Scientist: The target is retinoic acid receptor responder protein 2 from Clupeocephala: MPVFLLFMLVSAGLFLDSSEAQEDLSKLSENHRKGVEMAVEQINSHQTIKSVFLFFRSLDKSEIDGGFGVSYPFHHFNLKATRCPKGTKDPNPTKCAFRNDRPLIDCGICYKIYNGEIQNEPKPYIHCIHKPQLTQDLLNTRIDHCKKMSYTNGSPSLLAAIKP

The starting design is an 88-residue minibinder: QSAKEKVKEALEKGESDEKIAKLLFEYIEEYLKENGEYREKGLIEEAKKSEESMKEFFEEFLEEFEELSNNPETREELKEEIEMVANL

Predicted structure:
């Protein structure tokens, strides 16, 4: 793709995203909302970050059915920086103006649900990067992590093959 | 003139904090895109060199900008952004 065409597409996409893309976190399902909150907590755990990031929009949602009350949601979404400092009570897009002078954060998450509850084992997969750094290969890798998570939970012979 | 050179020139000339911040953001966008492209193409050594160069540049930038800047809020915002880019 020529550099000029790529530049024009990025510019057009940015304007469209700014005008149409914001979604309300409260409209996500409970499990998708909890997953987004895990990613937000991970981002805000950096002590040098002093401003709140909020959910901006979903790009894709899917789920692998594991049977027997088990599922593996996958969620691809963006976070956006706001002007609110960390510690702001009940931060939301009404109280906290989004900034347009910072890159979006692009996240892909996958986790196990059993009996309606997010499990800590296997460890949830959370991958967040600056959106300009995102590539198609990374998108595919995120999905592959979720597929592998759903397949590996029943293979004791794999563990026996590991030798010190 | 590369984005990195524009930032260095703006620091040397004593440009406003606002202009320097804008130029740094342009460098960050270019760095992020380049790093992603190296990794997409499997050019891991080039990606690592790019990451090391970025971290070295940020260290130099912070030393100079902290001494030159007259706006503490801008200094803290840029420091936060730099640390996030370097660690995310």
């Amino acid at each position: 793709m020529p550099v000029f065409l790529l530049f024009m597409l990025v510019s057009a996409g940015l304007f469209l995203d700014s005008s149409e893309a914001q979604e309300d976190l409260s409209k996500l399902s409970e499990n998708h909302r909890k997953g987004v909150e895990m990613a937000v907590e991970q981002i805000n755990s950096h002590q040098t970050i002093k401003s709140v990031f909020l959910f901006f929009r979903s790009l894709d949602k899917s789920e692998i059915d594991g049977g027997f009350g088990v599922s593996y949601p996958f969620h691809h979404f963006n976070l956006k920086a706001t002007r609110c400092p960390k510690g702001t009570k009940d931060p939301n897009p009404t109280k906290c103006a989004f900034r347009n002078d910072r890159p979006l954060i692009d996240c892909g998450i996958c986790y196990k649900i059993y009996n309606g509850e997010i499990q800590n084992e296997p460890k949830p997969y959370i991958h967040c990067i600056h959106k300009p750094q995102l590539t198609q290969d990374l998108l595919n890798t995120r999905i592959d992590h979720c597929k592998k998570m759903s397949y590996t939970n029943g293979s004791p012979s794999l563990l026996a093959a590991i030798k010190p | 003139q590369s984005a990195k050179e524009k930032v260095k020139e703006a620091l040397e000339k004593g440009e406003s904090d606002e202009k320097i911040a804008k130029l740094l953001f342009e460098y960050i966008e270019e760095y992020l895109k380049e790093n992603g492209e190296y990794r997409e193409k499997g050019l891991i050594e080039e990606a690592k060199k790019s990451e090391e160069s970025m971290k070295e540049f940020f260290e130099e930038f912070l030393e100079e900008f902290e001494e030159l800047s007259n706006n503490p809020e801008t200094r803290e915002e840029l420091k936060e952004e730099i640390e996030m880019v370097a660690n995310l």

Where do they meet?

Colleague: The binder's fourth helix and tail lie against target Ile43, Thr48 to Ser51, Phe53, Ile105 and His130, with salt bridges to Arg99 and Arg102. Its second helix runs from target Asp101, Arg102 and Pro103 across to Pro132, Gln133, Thr135 and Asp137. All structures and binding effects here are model predictions, not experimental findings.

Scientist: Each round mutates the binder and compares it with the reference, the best design so far. What does Glu80→Asp do?

Colleague: It is predicted to be tolerated, and the reference stays. Glu80, in the fourth helix, rests against target Ile49 and Lys50 and hydrogen-bonds to the backbone of Lys50 and Ser51. The shorter aspartate keeps only the Lys50 packing, and binder Met84 loses touch with target Ile105. Those lost contacts seem dispensable.

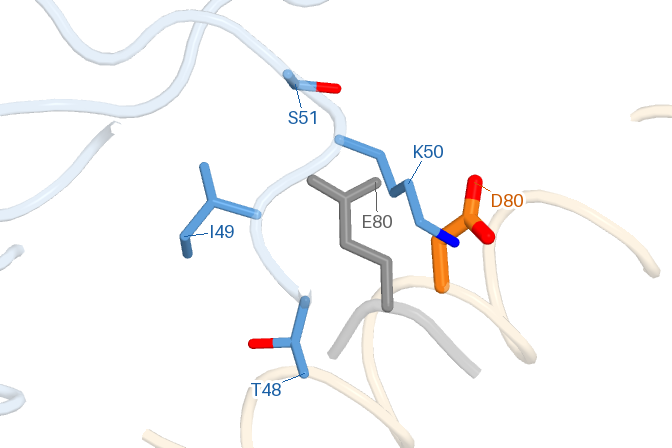
Glu80→Asp beside target Thr48 to Ser51, with the old side chain gray, the new one orange and target residues blue. These views use one predicted model apiece and draw its polar contacts as dashes; a bond that most other predictions lack is treated as absent in the text.

Scientist: And Glu76→Trp, in the same helix?

Colleague: It ranks worse. Glu76 has no lasting contact with the target, and the tryptophan variant cannot be placed with confidence, so the contacts offer no explanation.

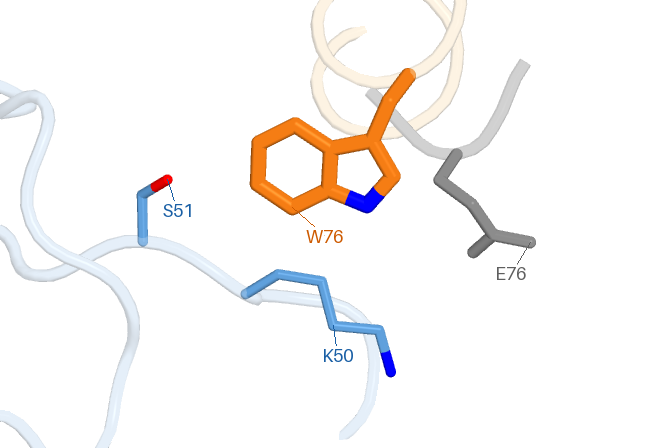
Glu76→Trp with target Lys50 and Ser51.

Scientist: What about reversing a charge with Glu80→Arg?

Colleague: The ranking is essentially unchanged, so the reference stands. Arginine still leans on target Lys50 but gives up Ile49 and the hydrogen bonds, while binder Glu77 loses its salt bridge to target Arg102. Together with the aspartate result, this suggests that position 80 is fairly indifferent to charge and length.

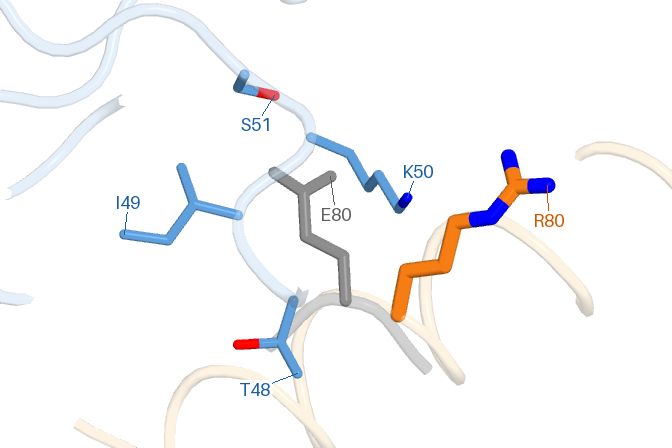
Glu80→Arg with target Thr48, Ile49, Lys50 and Ser51.

Scientist: How does Glu40→Phe fare?

Colleague: It is a poorer predicted binder. Glu40, in the second helix, hydrogen-bonds to target Thr135 and the backbone of Asp137, despite lying near that aspartate's negative charge. Phenylalanine would remove the repulsion, but its ring cannot make those bonds, which may matter more. The variant's pose is uncertain.

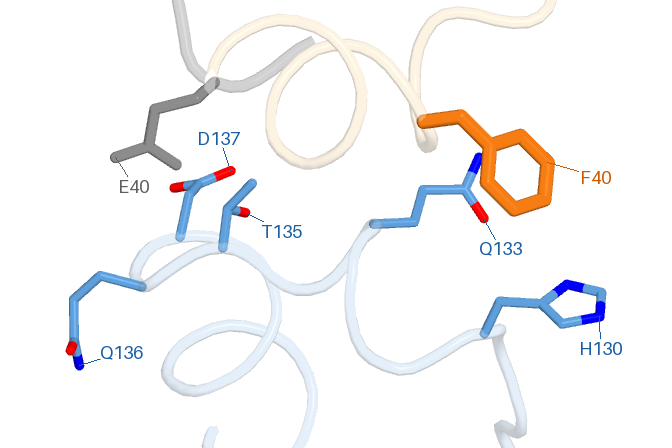
Glu40→Phe, laid onto the earlier design's pose, with target His130, Gln133, Thr135, Gln136 and Asp137.

Scientist: What happens with Val85→Ile?

Colleague: The modelled interaction gets weaker. Val85, in the fourth helix, only grazes target His130. Isoleucine adds just one carbon, yet no reliable pose emerges, and so faint a contact does not account for that.

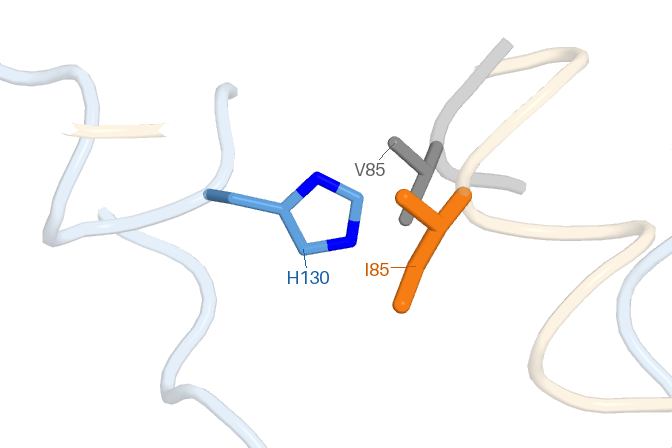
Val85→Ile next to target His130.

Scientist: And Phe25→Trp?

Colleague: That is predicted to be damaging. Phe25, in the second helix, lies against the target loop of Asp101, Arg102 and Pro103, where a flat ring can cover proline and the arginine side chain. The larger indole may not fit there, though the placement is too uncertain to show it.

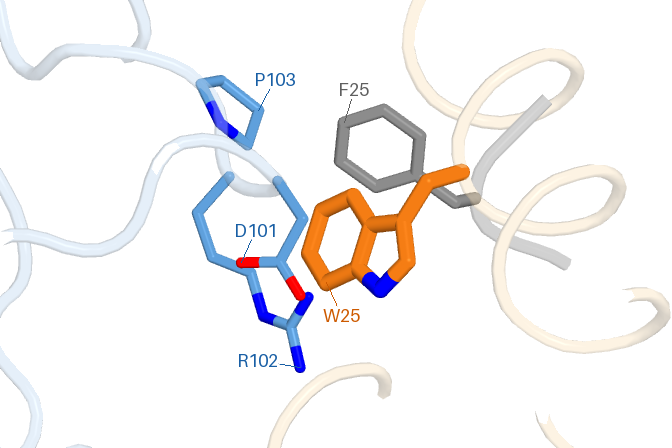
Phe25→Trp with target Asp101, Arg102 and Pro103.

Scientist: What does Met84→Trp give?

Colleague: A design that ranks worse. Met84 reaches from the fourth helix into a largely hydrophobic patch of target Ile49, Phe53, Ile105 and His130. With tryptophan there is no dependable model of the complex. Its rigid double ring may be too bulky for a space that flexible methionine can adapt to.

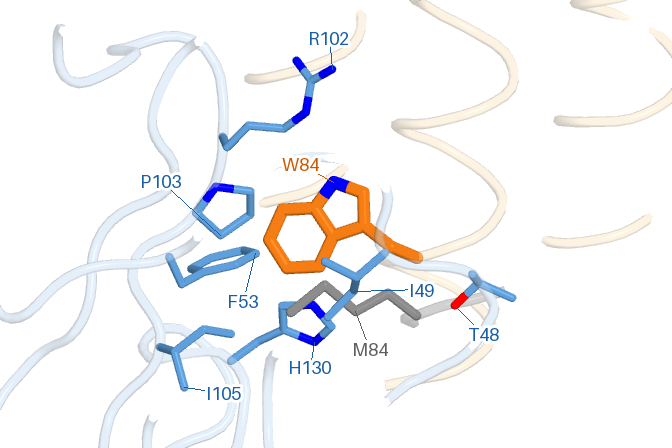
Met84→Trp with target Thr48, Ile49, Phe53, Arg102, Pro103, Ile105 and His130.

Scientist: How about Leu88→Thr, at the binder's C-terminus?

Colleague: The modelled interaction weakens. Leu88 nestles against target Ile43, Ile105 and His130. Threonine is shorter and more polar, so it probably covers that greasy surface less well, although the variant has no trustworthy pose.

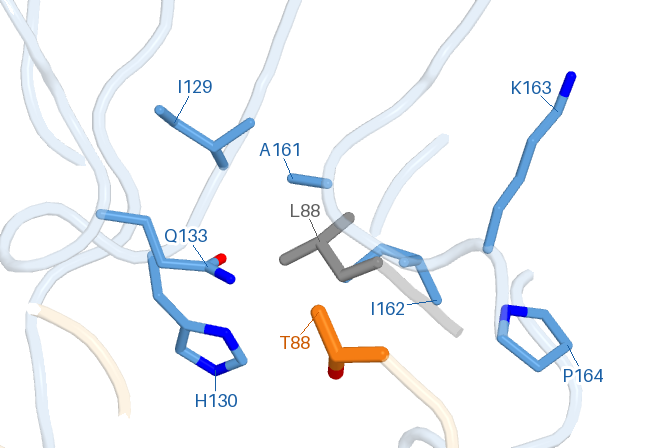
Leu88→Thr with target Ile129, His130, Gln133 and Ala161 to Pro164.

Scientist: And Glu29→Arg?

Colleague: It is a poorer predicted binder, so the starting design remains the reference. Glu29, in the second helix, just brushes target Pro132, and the arginine variant is not docked confidently. A positive charge might be unwelcome on a face that meets target Arg102, but the contacts do not establish that.

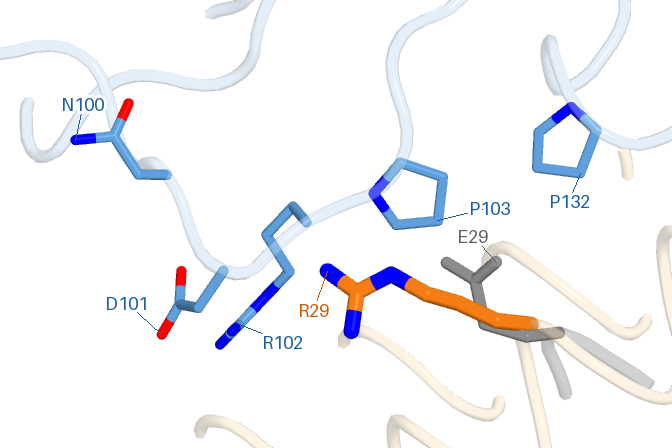
Glu29→Arg with target Asn100 to Pro103 and Pro132.

Scientist: What comes of Met84→Phe?

Colleague: It ranks far better and becomes the reference. Phenylalanine keeps methionine's contacts with target Phe53, Ile105 and His130, trades Ile49 for His46 and Thr48, and hydrogen-bonds to Thr48 through its own backbone. A single nonpolar ring appears to fill this patch well without tryptophan's bulk.

The gain comes despite polar losses. Binder Glu77 now rests on target Lys50 and drops its bridge to Arg102, and binder Glu80 loses its hydrogen bonds to the target backbone.

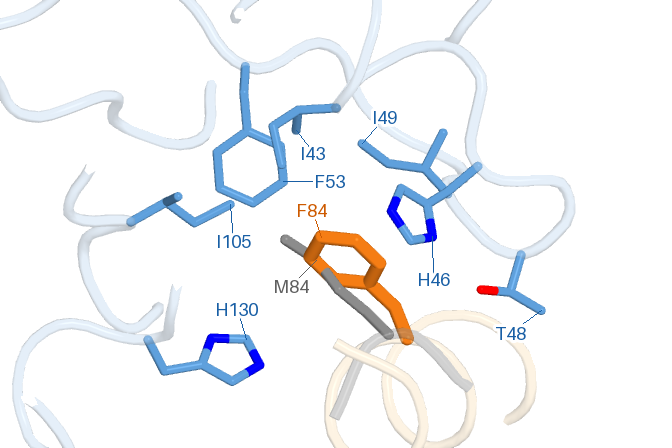
Met84→Phe with target Ile43, His46, Thr48, Ile49, Phe53, Ile105 and His130.

Scientist: From there, what does Phe84→His do?

Colleague: The modelled interaction gets much weaker, and phenylalanine stays. No convincing pose replaces the snug fit against target Phe53, Ile105 and their neighbours. Histidine is aromatic too, but smaller and polar, and burying its nitrogens without partners is costly. The patch seems to need hydrophobicity as well as a suitable size.

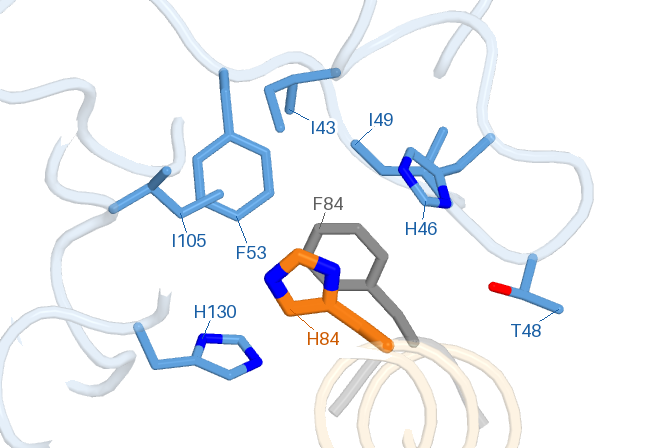
Phe84→His, laid onto the earlier design's pose, with target Ile43, His46, Thr48, Ile49, Phe53, Ile105 and His130.

Scientist: And Phe25→Tyr?

Colleague: It is predicted to be very damaging. In the reference, Phe25 sits on target Arg102 and Pro103, whereas tyrosine makes no lasting contact and the binder shifts. Binder Phe84 picks up target Ile49 but loses its hydrogen bond to Thr48, and binder Leu88 meets target His46. Since tryptophan also ranks worse here, I infer little room for a larger or more polar ring.

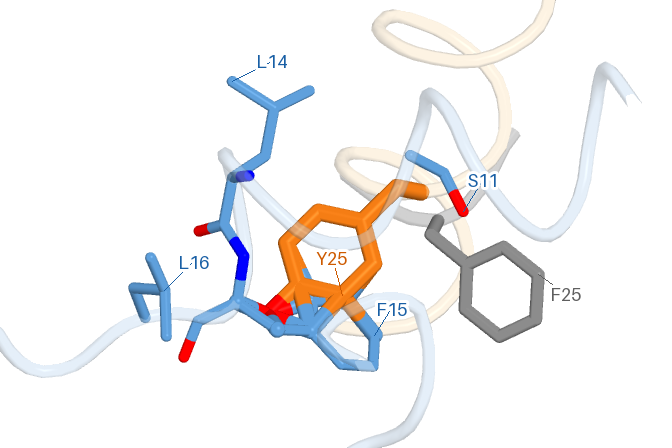
Phe25→Tyr, with the old binder laid onto the new pose and target Ser11, Leu14, Phe15 and Leu16 drawn.

Scientist: What about Leu88→Phe?

Colleague: It is a better predicted binder and takes over as the reference, with Phe84 retained. Leucine at this point touches target Ile105, Ile129 and His130. Phenylalanine keeps these and extends to Ile43, His46 and Cys128. Broader nonpolar coverage probably explains the gain, and it fits the poorer showing of small, polar threonine.

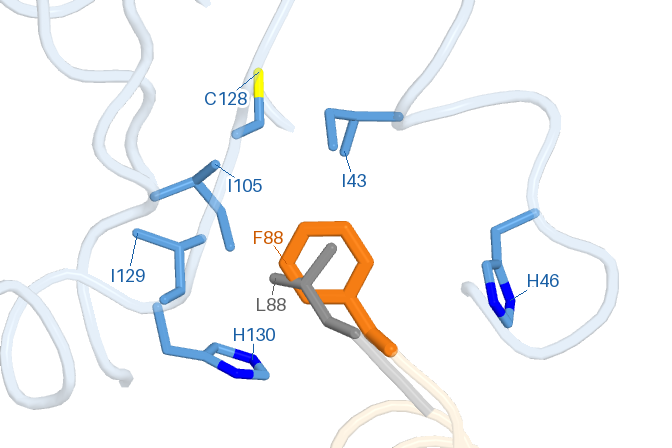
Leu88→Phe with target Ile43, His46, Ile105, Cys128, Ile129 and His130.

Scientist: How does Lys33→Glu turn out?

Colleague: It ranks worse, so lysine is kept. Lys33, in the second helix, hardly reaches target Pro132. Glutamate settles against that proline, but binder Glu81 loses a salt bridge to target Arg99. That loss may contribute, though the contacts do not show why it happens. A new contact alone does not guarantee a gain.

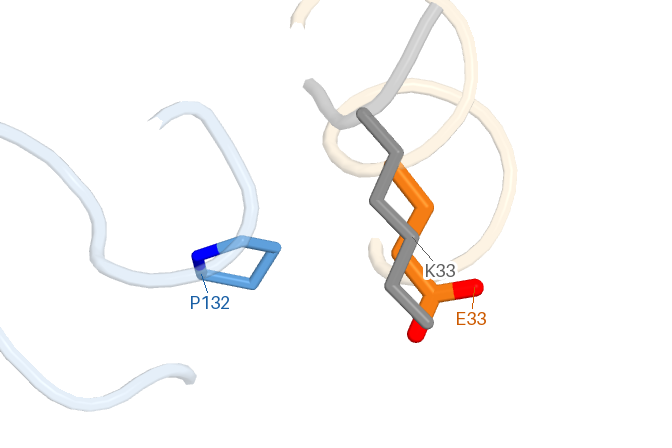
Lys33→Glu next to target Pro132.

Scientist: And Glu77→Asp?

Colleague: It is predicted to be advantageous and becomes the reference. Glu77, in the fourth helix, by now only skims target Ser51 and Arg99. Aspartate forms salt bridges with Arg99 and Arg102, and its backbone hydrogen-bonds to Arg102. The shorter side chain seems to position the same charge better, outweighing the nearby negative charge of target Asp101.

Other contacts adjust too. Binder Phe25 regains target Asp101, binder Asn87 meets target Thr48, and binder Glu80 swaps a salt bridge to target Lys50 for a hydrogen bond to its backbone. Binder Glu81 loses its bridge to target Arg99, and binder Phe84 leaves target His46.

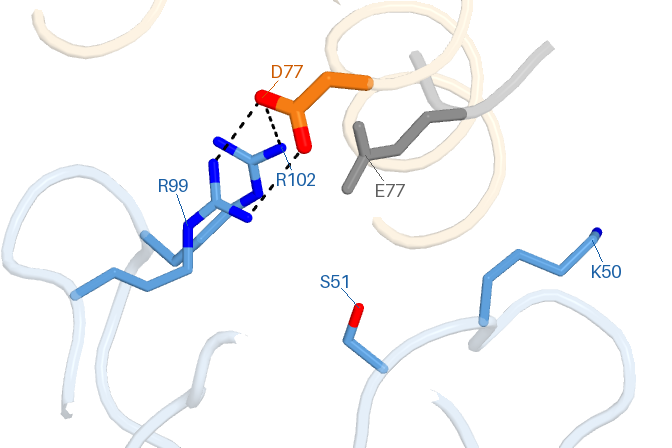
Glu77→Asp with target Lys50, Ser51, Arg99 and Arg102.

Scientist: Which design is best overall?

Colleague: The one carrying Met84→Phe, Leu88→Phe and Glu77→Asp. It ranks far better than the start, and its interface is predicted with confidence. Its sequence is: QSAKEKVKEALEKGESDEKIAKLLFEYIEEYLKENGEYREKGLIEEAKKSEESMKEFFEEFLEEFEELSNNPETREDLKEEIEFVANF

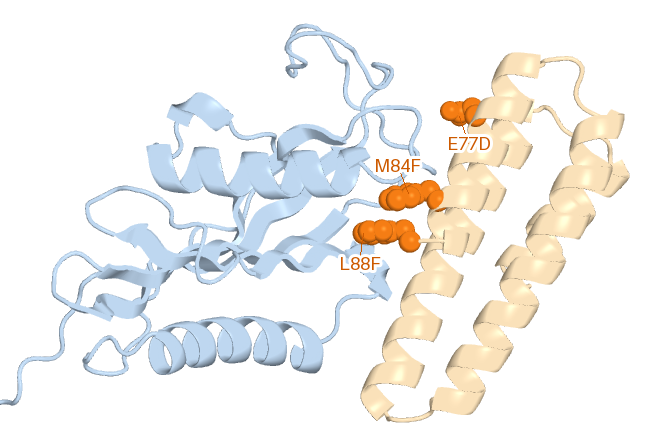
The whole final complex, with the target pale blue, the binder pale orange and side chains that differ from the start as orange spheres.

Scientist: So what does this target want from a binder?

Colleague: The predictions favor phenylalanine at binder positions 84 and 88, covering the patch around target Ile43, Phe53, Ile105 and His130. They favor aspartate at 77, facing target Arg99 and Arg102, with binder Glu81 also pairing with Arg102. On the second helix, they support keeping Phe25 against the target's Pro103 loop and Glu40 hydrogen-bonded to target Thr135. Binder Leu32 on target Pro132 and binder Asn35 bonded to target Gln133 complete that face, though neither is varied here.

Position 80 accepts either charge. The predictions argue against tryptophan or histidine at 84, threonine at 88, larger or more polar rings at 25, and phenylalanine at 40. Even the rim needs care, since the mutations tried at 29, 33, 76 and 85 all rank worse.